# Substitutions in a nanobody against a Terriglobia outer-membrane lipoprotein carrier protein

Target, the outer-membrane lipoprotein carrier protein from Terriglobia: MARFPALLGLAALMAVPSVAADDVLKHLLQTVEARYNGAKTLLVSFQEVYNGPGGRRQTESGELYLRKPGKMRWEYKTPAGKLFLSDGKQVYFYNPATNRAEKMKLRETEDMRAPLAFLLGKLDFDKDFRSYELKNESNSAATVIAVPKSDKLPYKQVQFTVNPLKGYAIERLLITSQDNGIIGFNFGAEQMNPALSDKLFRFELPNGAQWADLTQGDGASR

Starting nanobody (numbered sequentially along the chain): QVQLQESGGGLVQPGGSLRLSCAASGFRVSFYIMSWVRQAPGEGREWVSSIAWFGGITYYADSVKGRFTIARDNVKNTLYLLMDSLKSDDTAVYYCARYDGSSGKYTSWGQGTQVTVSS

Co-folded model of the target and the binder:
């Protein structure tokens, strides 16, 4: 009766162009997930750009080292000596300008790690995001604009650009924060599953450096 | 209701140190650009430092670079300014403020805490 044609007829509402667009997006997302979820370690060069209040632009660069689970090292070359490191339990920030370090439990930064988690192989686009827009910029650049399901995250939009000719490696990431600020990353020479020393993921306080002490007259900031 | 409350100011001799705190409620400081802004007597407001929600991104005015450190405690939802090597020119009321990237303005302010550097 009309129910048989209606079931098959609903498939007809998915015209070839719409189905083709959904297939391209689905393939892209699955391939990106497989690439980064399949990595145990990663080494990639990065450039980080942030436009802060009053037009204050900061451009920084370095090497990013990743190891599952939860370990990462952002070793800055510009500015030299700046470090962001997770050892899987604690997160460390080191500022060479003040020669001070900070630490916090990894648990306390968990909701802020989502934009970085795809580099750690924890991507699940269907779980974490509610909508997507795909833009094909060229044969070597496809961009996805993704909106997270939760409004309780430090960001409200992630935009990433992949290179289909290089196994869908992520080459650019733009993160829109809750305050509408944009943090950009450009990624370069990517090495998937390199041999990485365990010591890359251990924080060592630099000579003469102090811990930022949140109580006056105590600890490393004395 | 977004609220910001500064504390930790006081009188200190040149070369001394202070830690300012800004307790926030009604929002997560880790989700926003948070700033310290100061106002000396008879002067306009002067931006001091900012920290982005992504913890490795900090900005400092040239006048405080190398002496001040902005930091944040996500558990306590509190912003800090660690001030070292204080100078008489650092004397001011210090405010914490939340930046709004869409308007380019600070949309929420604390009441301020007085820092006085005097020999």
């Amino acid at each position: 009766m009309a129910r048989f044609p209606a079931l098959l007829g609903l498939a007809a509402l998915m015209a070839v162009p719409s189905v083709a667009a959904d297939d391209v997006l689905k393939h892209l997302l699955q391939t990106v997930e497989a690439r980064y979820n399949g990595a145990k370690t990663l080494l990639v060069s990065f450039q980080e750009v942030y436009n802060g209040p009053g037009g204050r632009r900061q451009t920084e660069s370095g090497e990013l080292y990743l190891r599952k689970p939860g370990k990462m090292r952002w070793e800055y070359k510009t500015p030299a000596g700046k470090l962001f490191l997770s050892d899987g339990k604690q997160v460390y920030f080191y500022n060479p300008a003040t020669n001070r370090a900070e630490k916090m439990k990894l648990r306390e930064t968990e909701d802020m790690r989502a934009p970085l988690a795809f580099l750690l192989g924890k991507l699940d686009f269907d779980k974490d995001f509610r909508s997507y827009e795909l833009k094909n910029e060229s044969n070597s650049a496809a961009t996805v604009i993704a909106v997270p399901k939760s409004d309780k995250l430090p960001y409200k939009q992630v935009q990433f650009t992949v290179n289909p000719l290089k196994g869908y490696a992520i080459e650019r990431l733009l993160i829109t924060s809750q305050d509408n600020g944009i943090i950009g990353f450009n990624f370069g020479a990517e090495q998937m599953n390199p041999a990485l020393s365990d010591k890359l993921f251990r924080f060592e306080l630099p000579n003469g450096a102090q811990w930022a002490d949140l109580t006056q007259g105590d600890g490393a900031s004395r | 209701q977004v609220q910001l409350q500064e504390s930790g100011g006081g009188l200190v001799q040149p070369g001394g140190s202070l830690r300012l705190s800004c307790a926030a409620s009604g929002f997560r400081v880790s989700f926003y650009i948070m700033s310290w802004v100061r106002q000396a007597p008879g002067e306009g407001r002067e931006w001091v430092s900012s920290i982005a929600w992504f913890g490795g991104i900090t900005y400092y005015a040239d006048s405080v670079k190398g002496r001040f450190t902005i930091a944040r405690d996500n558990v306590k939802n509190t912003l800090y300014l660690l001030m070292d090597s204080l100078k008489s020119d650092d004397t001011a009321v210090y405010y914490c403020a939340r930046y709004d990237g869409s308007s380019g303005k600070y949309t929420s302010w604390g009441q301020g805490t007085q820092v006085t550097v005097s020999s």

All structures and effects described here are computed, and none is measured by experiment.

1. The first round changes I to S at position 57, in the binder's CDR2, where isoleucine rests against target E48, Y50 and I183. In the predictions, the substitution appears to compromise binding, and the starting design remains the current lead. The variant has no reliable pose, but serine is probably too small and polar to replace the isoleucine packing.

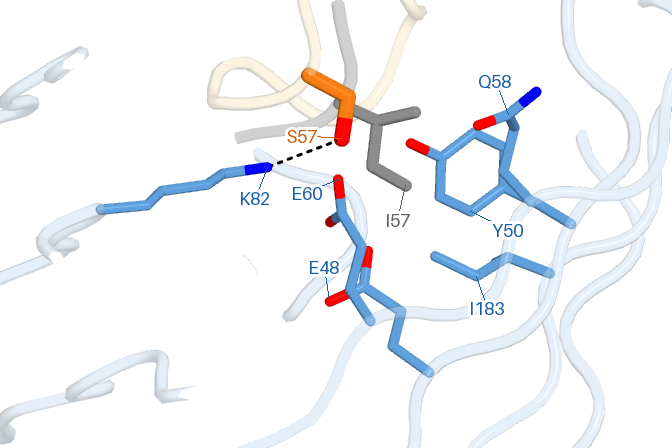
I to S at position 57 near target E48, Y50 and I183, with the old side chain gray, the new one orange and target residues blue. Each close-up shows one of several predicted models, with close polar atoms joined by dashes; the text follows the consensus of the predictions, so the two can differ.

2. This round combines F to N at position 31 (CDR1) with G to V at position 55 (CDR2). Binder F31 lies against target K152, L153, P154 and Q178, while G55 grazes target F93 and M112. Predicted affinity turns out lower than that of the current lead. The new contacts are uncertain, and either lost aromatic packing or added bulk at position 55 could be responsible.

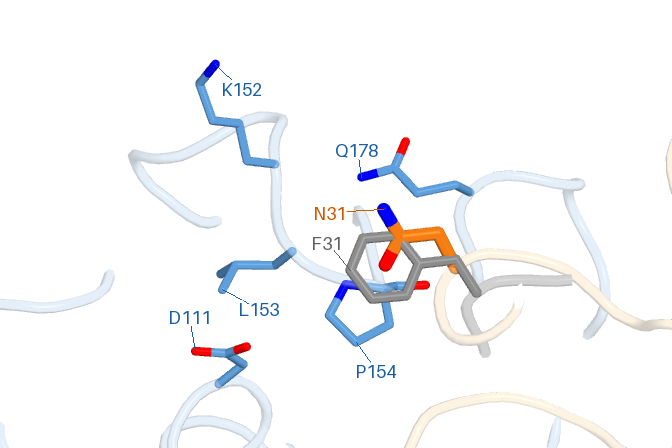
F to N at position 31, with target K152, L153, P154 and Q178.

3. S to Y at position 30 (CDR1) accompanies I to D at position 57. The serine only brushes target P154, whereas the isoleucine meets target E48, Y50 and I183. The computed effect is unfavorable for binding, and the pair is dropped. No dependable structure emerges. Aspartate may sacrifice packing and repel target E48, though its effect cannot be separated from the tyrosine's.

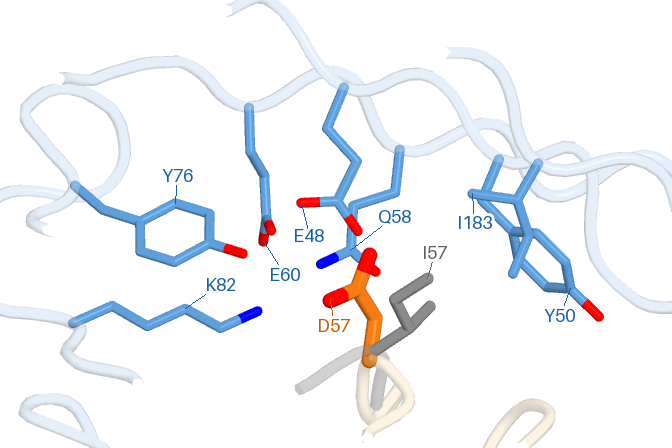
I to D at position 57, overlaid on the earlier design's pose, with target E48, Y50 and I183.

4. G to P at position 56 replaces a CDR2 residue whose backbone hydrogen-bonds to target K82. The variant loses predicted affinity against the current lead and cannot be placed with confidence. Proline restricts the backbone and lacks an amide hydrogen, so it may distort a turn that glycine allows.

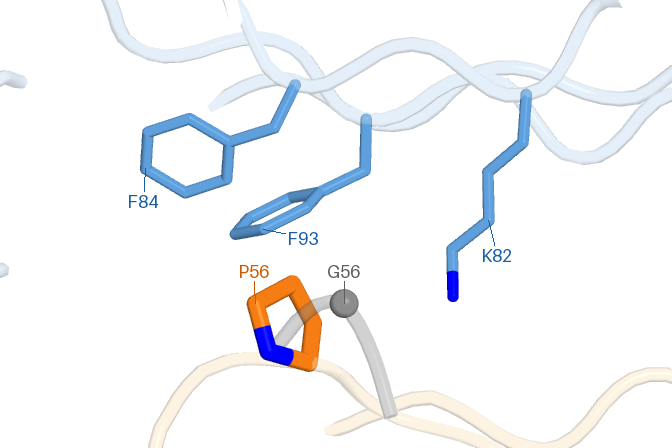
G to P at position 56, overlaid on the earlier design's pose, with target K82, F84 and F93.

5. D to R at position 100 reverses the charge of a CDR3 residue in marginal contact with target D179 and N180. As modelled, the substitution appears to weaken binding and is set aside. Arginine might seem suited to the nearby target aspartate, and without a trustworthy pose the contacts cannot explain the result.

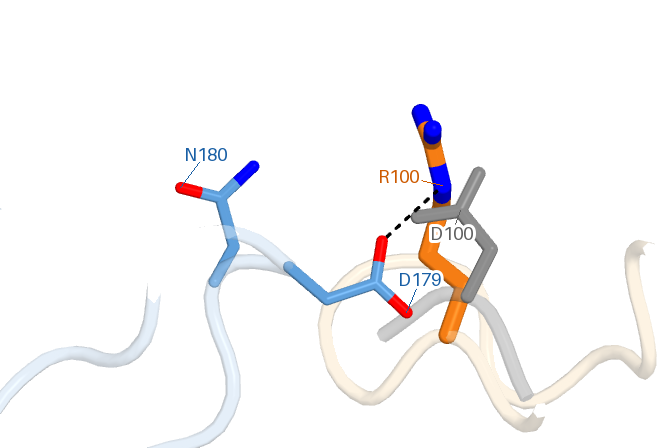
D to R at position 100, with target D179 and N180.

6. S to Y at position 30 is now paired with F to Q at position 31. Binder S30 lightly touches target P154, and F31 covers target K152, L153, P154 and Q178. Computed affinity comes out below that of the current lead, with the pose unresolved. As in round 2, a polar amide may be a poor replacement for the ring, although neither round isolates position 31.

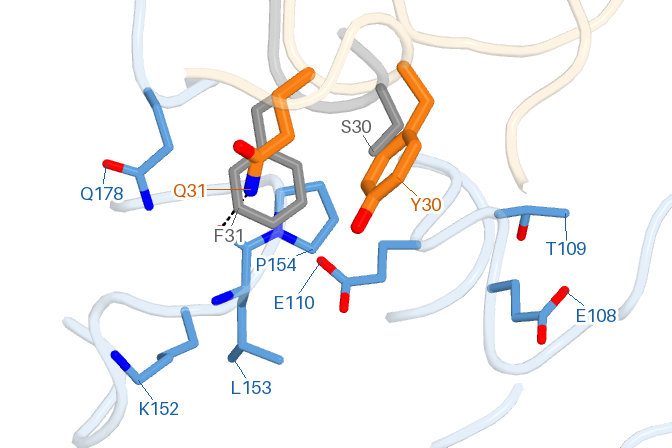
F to Q at position 31 and S to Y at position 30, with target K152, L153, P154 and Q178.

7. I to E at position 57 again replaces the side chain lying against target E48, Y50 and I183. The predicted effect on binding is unfavorable, so the starting design is still the current lead. The variant's placement is uncertain, but the serine, aspartate and glutamate results together suggest that this largely nonpolar patch prefers a hydrophobic partner.

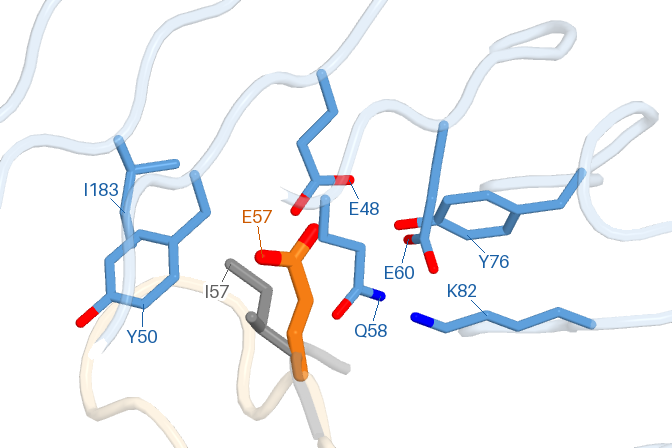
I to E at position 57, overlaid on the earlier design's pose, with target E48, Y50 and I183.

8. I to T at position 33 alters a CDR1 residue that contacts target Y50, P53 and D179 and makes a backbone hydrogen bond to D179. The variant gains predicted affinity and becomes the current lead. Threonine keeps the backbone bond and the P53 contact while adding hydrogen bonds to target Y50 and D179. Its hydroxyl probably satisfies polar groups that isoleucine could only cover.

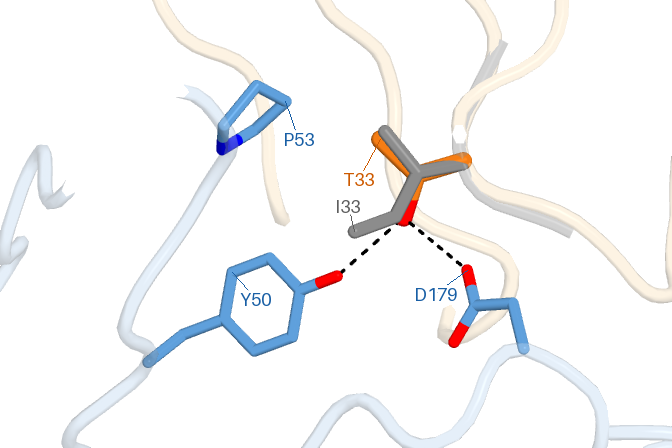
I to T at position 33, with target Y50, P53 and D179.

9. G to L at position 55 adds a side chain where the current lead only grazes target M112. In the calculations, this appears to compromise binding, and glycine stays. Leucine reaches target W74, F84 and R113 and forms a backbone hydrogen bond with M112. However, binder G56 loses its bond to target K82, and binder I57 and Y59 leave target Y50 and G52, respectively. These losses may outweigh the gains, which include a salt bridge from binder R28 to target D111.

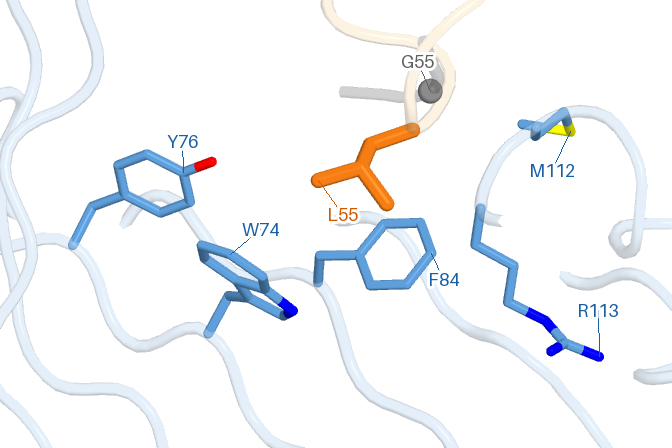
G to L at position 55, with target W74, F84, M112 and R113.

10. G to W at position 55 puts a large aromatic group in place of the same glycine beside target M112. Modelled affinity turns out lower, leaving the current lead in place. Tryptophan lies among target M72, F84, V91, T109, L116 and L120, but the binder shifts. Its T33 and S50 lose target P53, and its A52 loses target Y50. Reaching this hydrophobic region seems to cost established contacts.

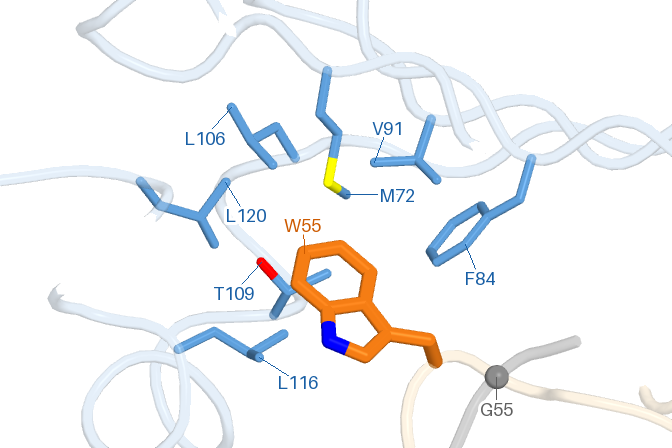
G to W at position 55, with target M72, F84, V91, L116 and L120.

11. G to R at position 55 introduces a long, positively charged side chain where glycine skims target M112. The computed effect is favorable for binding, and R55 joins T33 in the current lead. Arginine forms salt bridges with target E48 and E60 and contacts R113 and R222. The pose moves, bringing binder F54 onto target E48 and Y50, while the losses include the bond from binder T33 to target Y50. The salt bridges, unavailable to leucine or tryptophan, probably offset both these losses and the nearby positive charges of target K82 and R113.

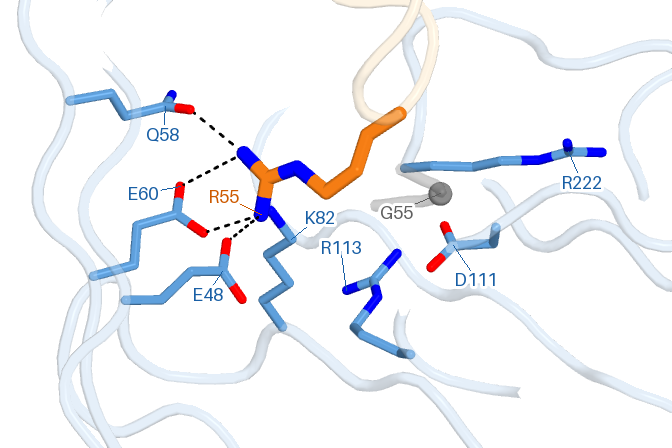
G to R at position 55, with target E48, E60, K82, R113 and R222.

12. This round combines A to M at position 52 (CDR2) with G to Y at position 101 (CDR3). The alanine touches target Y50, and the glycine shares a backbone hydrogen bond with target D179. The variant gains computed affinity, and both substitutions enter the current lead. Methionine stays on Y50. Tyrosine preserves the backbone bond, lies against the target loops N51–P53 and D179–G181, and hydrogen-bonds to the N51 backbone. Bridging these loops is a plausible cause, but neither substitution is tested alone.

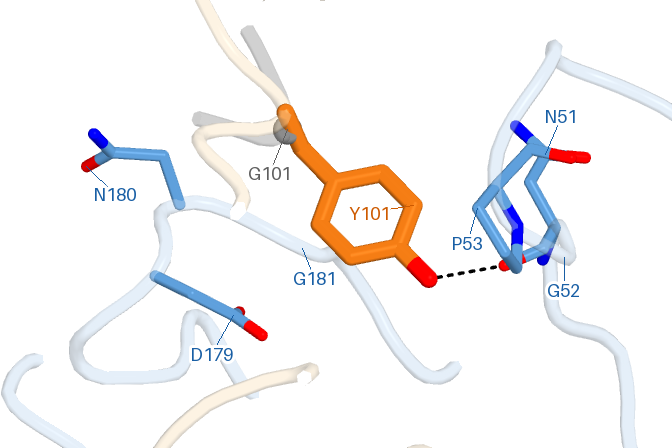
G to Y at position 101, with target N51–P53 and D179–G181.

13. T to I at position 33 and M to A at position 52 restore two starting residues. Binder T33 touches target P53 and hydrogen-bonds to D179, while binder M52 rests on target Y50. In the predictions, the pair appears to compromise binding severely and is discarded. In a shifted pose, isoleucine only brushes target N51–P53, and alanine has no stable contact. Losing the D179 bonds probably matters, in line with round 8, though the smaller residue at position 52 may also contribute.

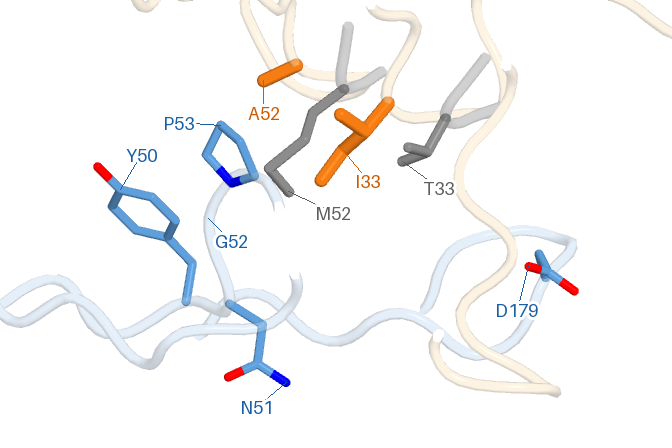
T to I at position 33 and M to A at position 52, with target Y50, P53 and D179.

14. D to T at position 100 replaces an aspartate that now hydrogen-bonds to target N180. Predicted affinity turns out far lower than that of the current lead. Threonine settles against target D179 and the binder moves, so that its T33 loses both bonds to D179 and its Y32 leaves target Q178. Taken with round 5, this suggests that the aspartate helps align CDR3 and CDR1 on this target loop.

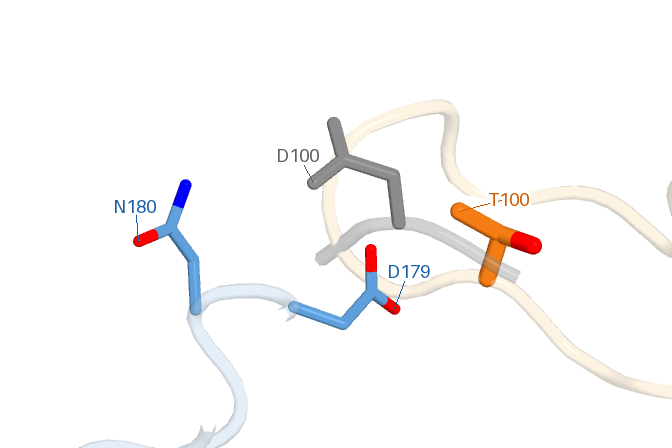
D to T at position 100, with target D179 and N180.

15. Y to W at position 99 enlarges a CDR3 ring that rests on target P53 and hydrogen-bonds to the backbone of target G54. The modelled effect on binding is roughly neutral, and the current lead keeps tyrosine. After a shift in pose, tryptophan only grazes target D179, and binder Y101 loses target P53. The contacts do not explain why these losses cost so little.

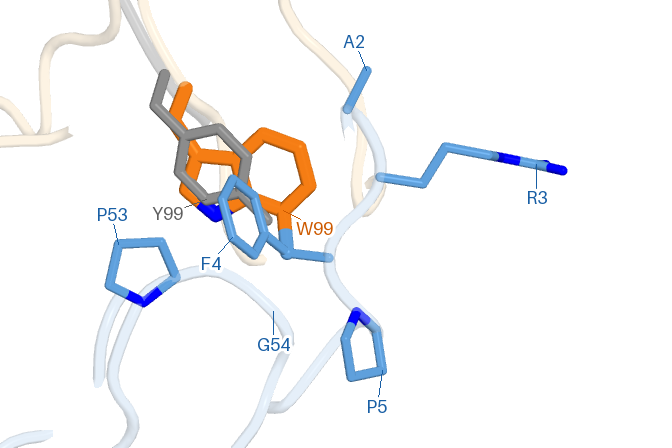
Y to W at position 99, with target A2–P5, P53 and G54.

16. R to I at position 55 is paired with Y to G at position 101. The arginine forms salt bridges with target E48 and E60, and the tyrosine spans target N51–P53 and D179–G181. The variant loses predicted affinity by a large margin, so the current lead stands. In the altered pose, isoleucine meets target Y50 and I183, and glycine keeps only the backbone bond to D179. Binder Y99 and S102 also lose hydrogen bonds. Removing the salt bridges and removing the ring may both contribute, in unknown shares.

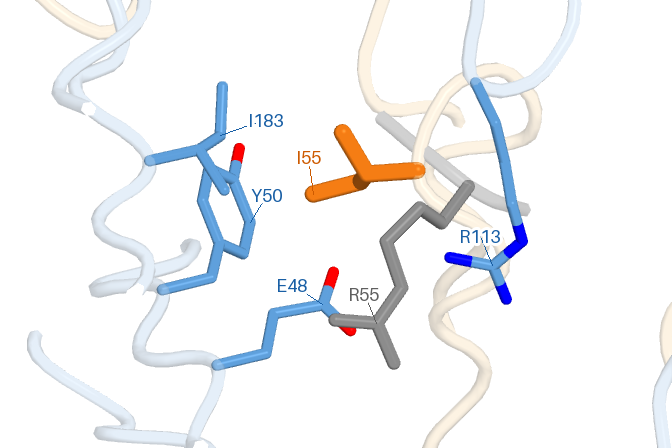
R to I at position 55, with the old binder overlaid on the new pose, beside target E48, Y50, R113 and I183.

The best design overall comes from round 12 and carries I to T at position 33, A to M at position 52, G to R at position 55 and G to Y at position 101. It is predicted to bind far better than the starting nanobody, with a confidently modelled interface.

Final sequence: QVQLQESGGGLVQPGGSLRLSCAASGFRVSFYTMSWVRQAPGEGREWVSSIMWFRGITYYADSVKGRFTIARDNVKNTLYLLMDSLKSDDTAVYYCARYDYSSGKYTSWGQGTQVTVSS

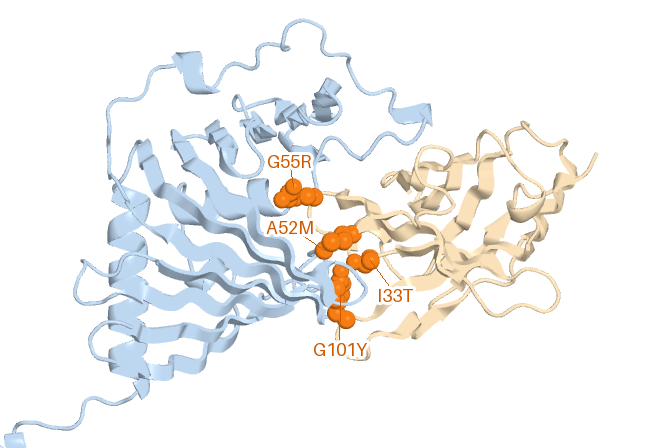
The whole final complex, with the target pale blue, the binder pale orange and side chains that differ from the start as orange spheres.

Against this target, the predictions favor hydrophobic packing supported by well-placed polar groups. Binder F31 covers target K152–P154, while binder M52, W53, F54 and I57 cover the surface around target Y50 and I183, although positions 53 and 54 are untested. The favored polar residues are a small hydroxyl-bearing threonine at position 33 for target D179, an arginine at 55 for target E48 and E60, and an aspartate at 100 for target N180. A tyrosine at 101, favored together with methionine at 52, spans two target loops, and position 99 accepts tyrosine or tryptophan. The predictions disfavor small polar or acidic residues at 57, proline at 56, hydrophobic bulk at 55, arginine or threonine at 100 and, on the evidence of paired substitutions only, polar amides at 31.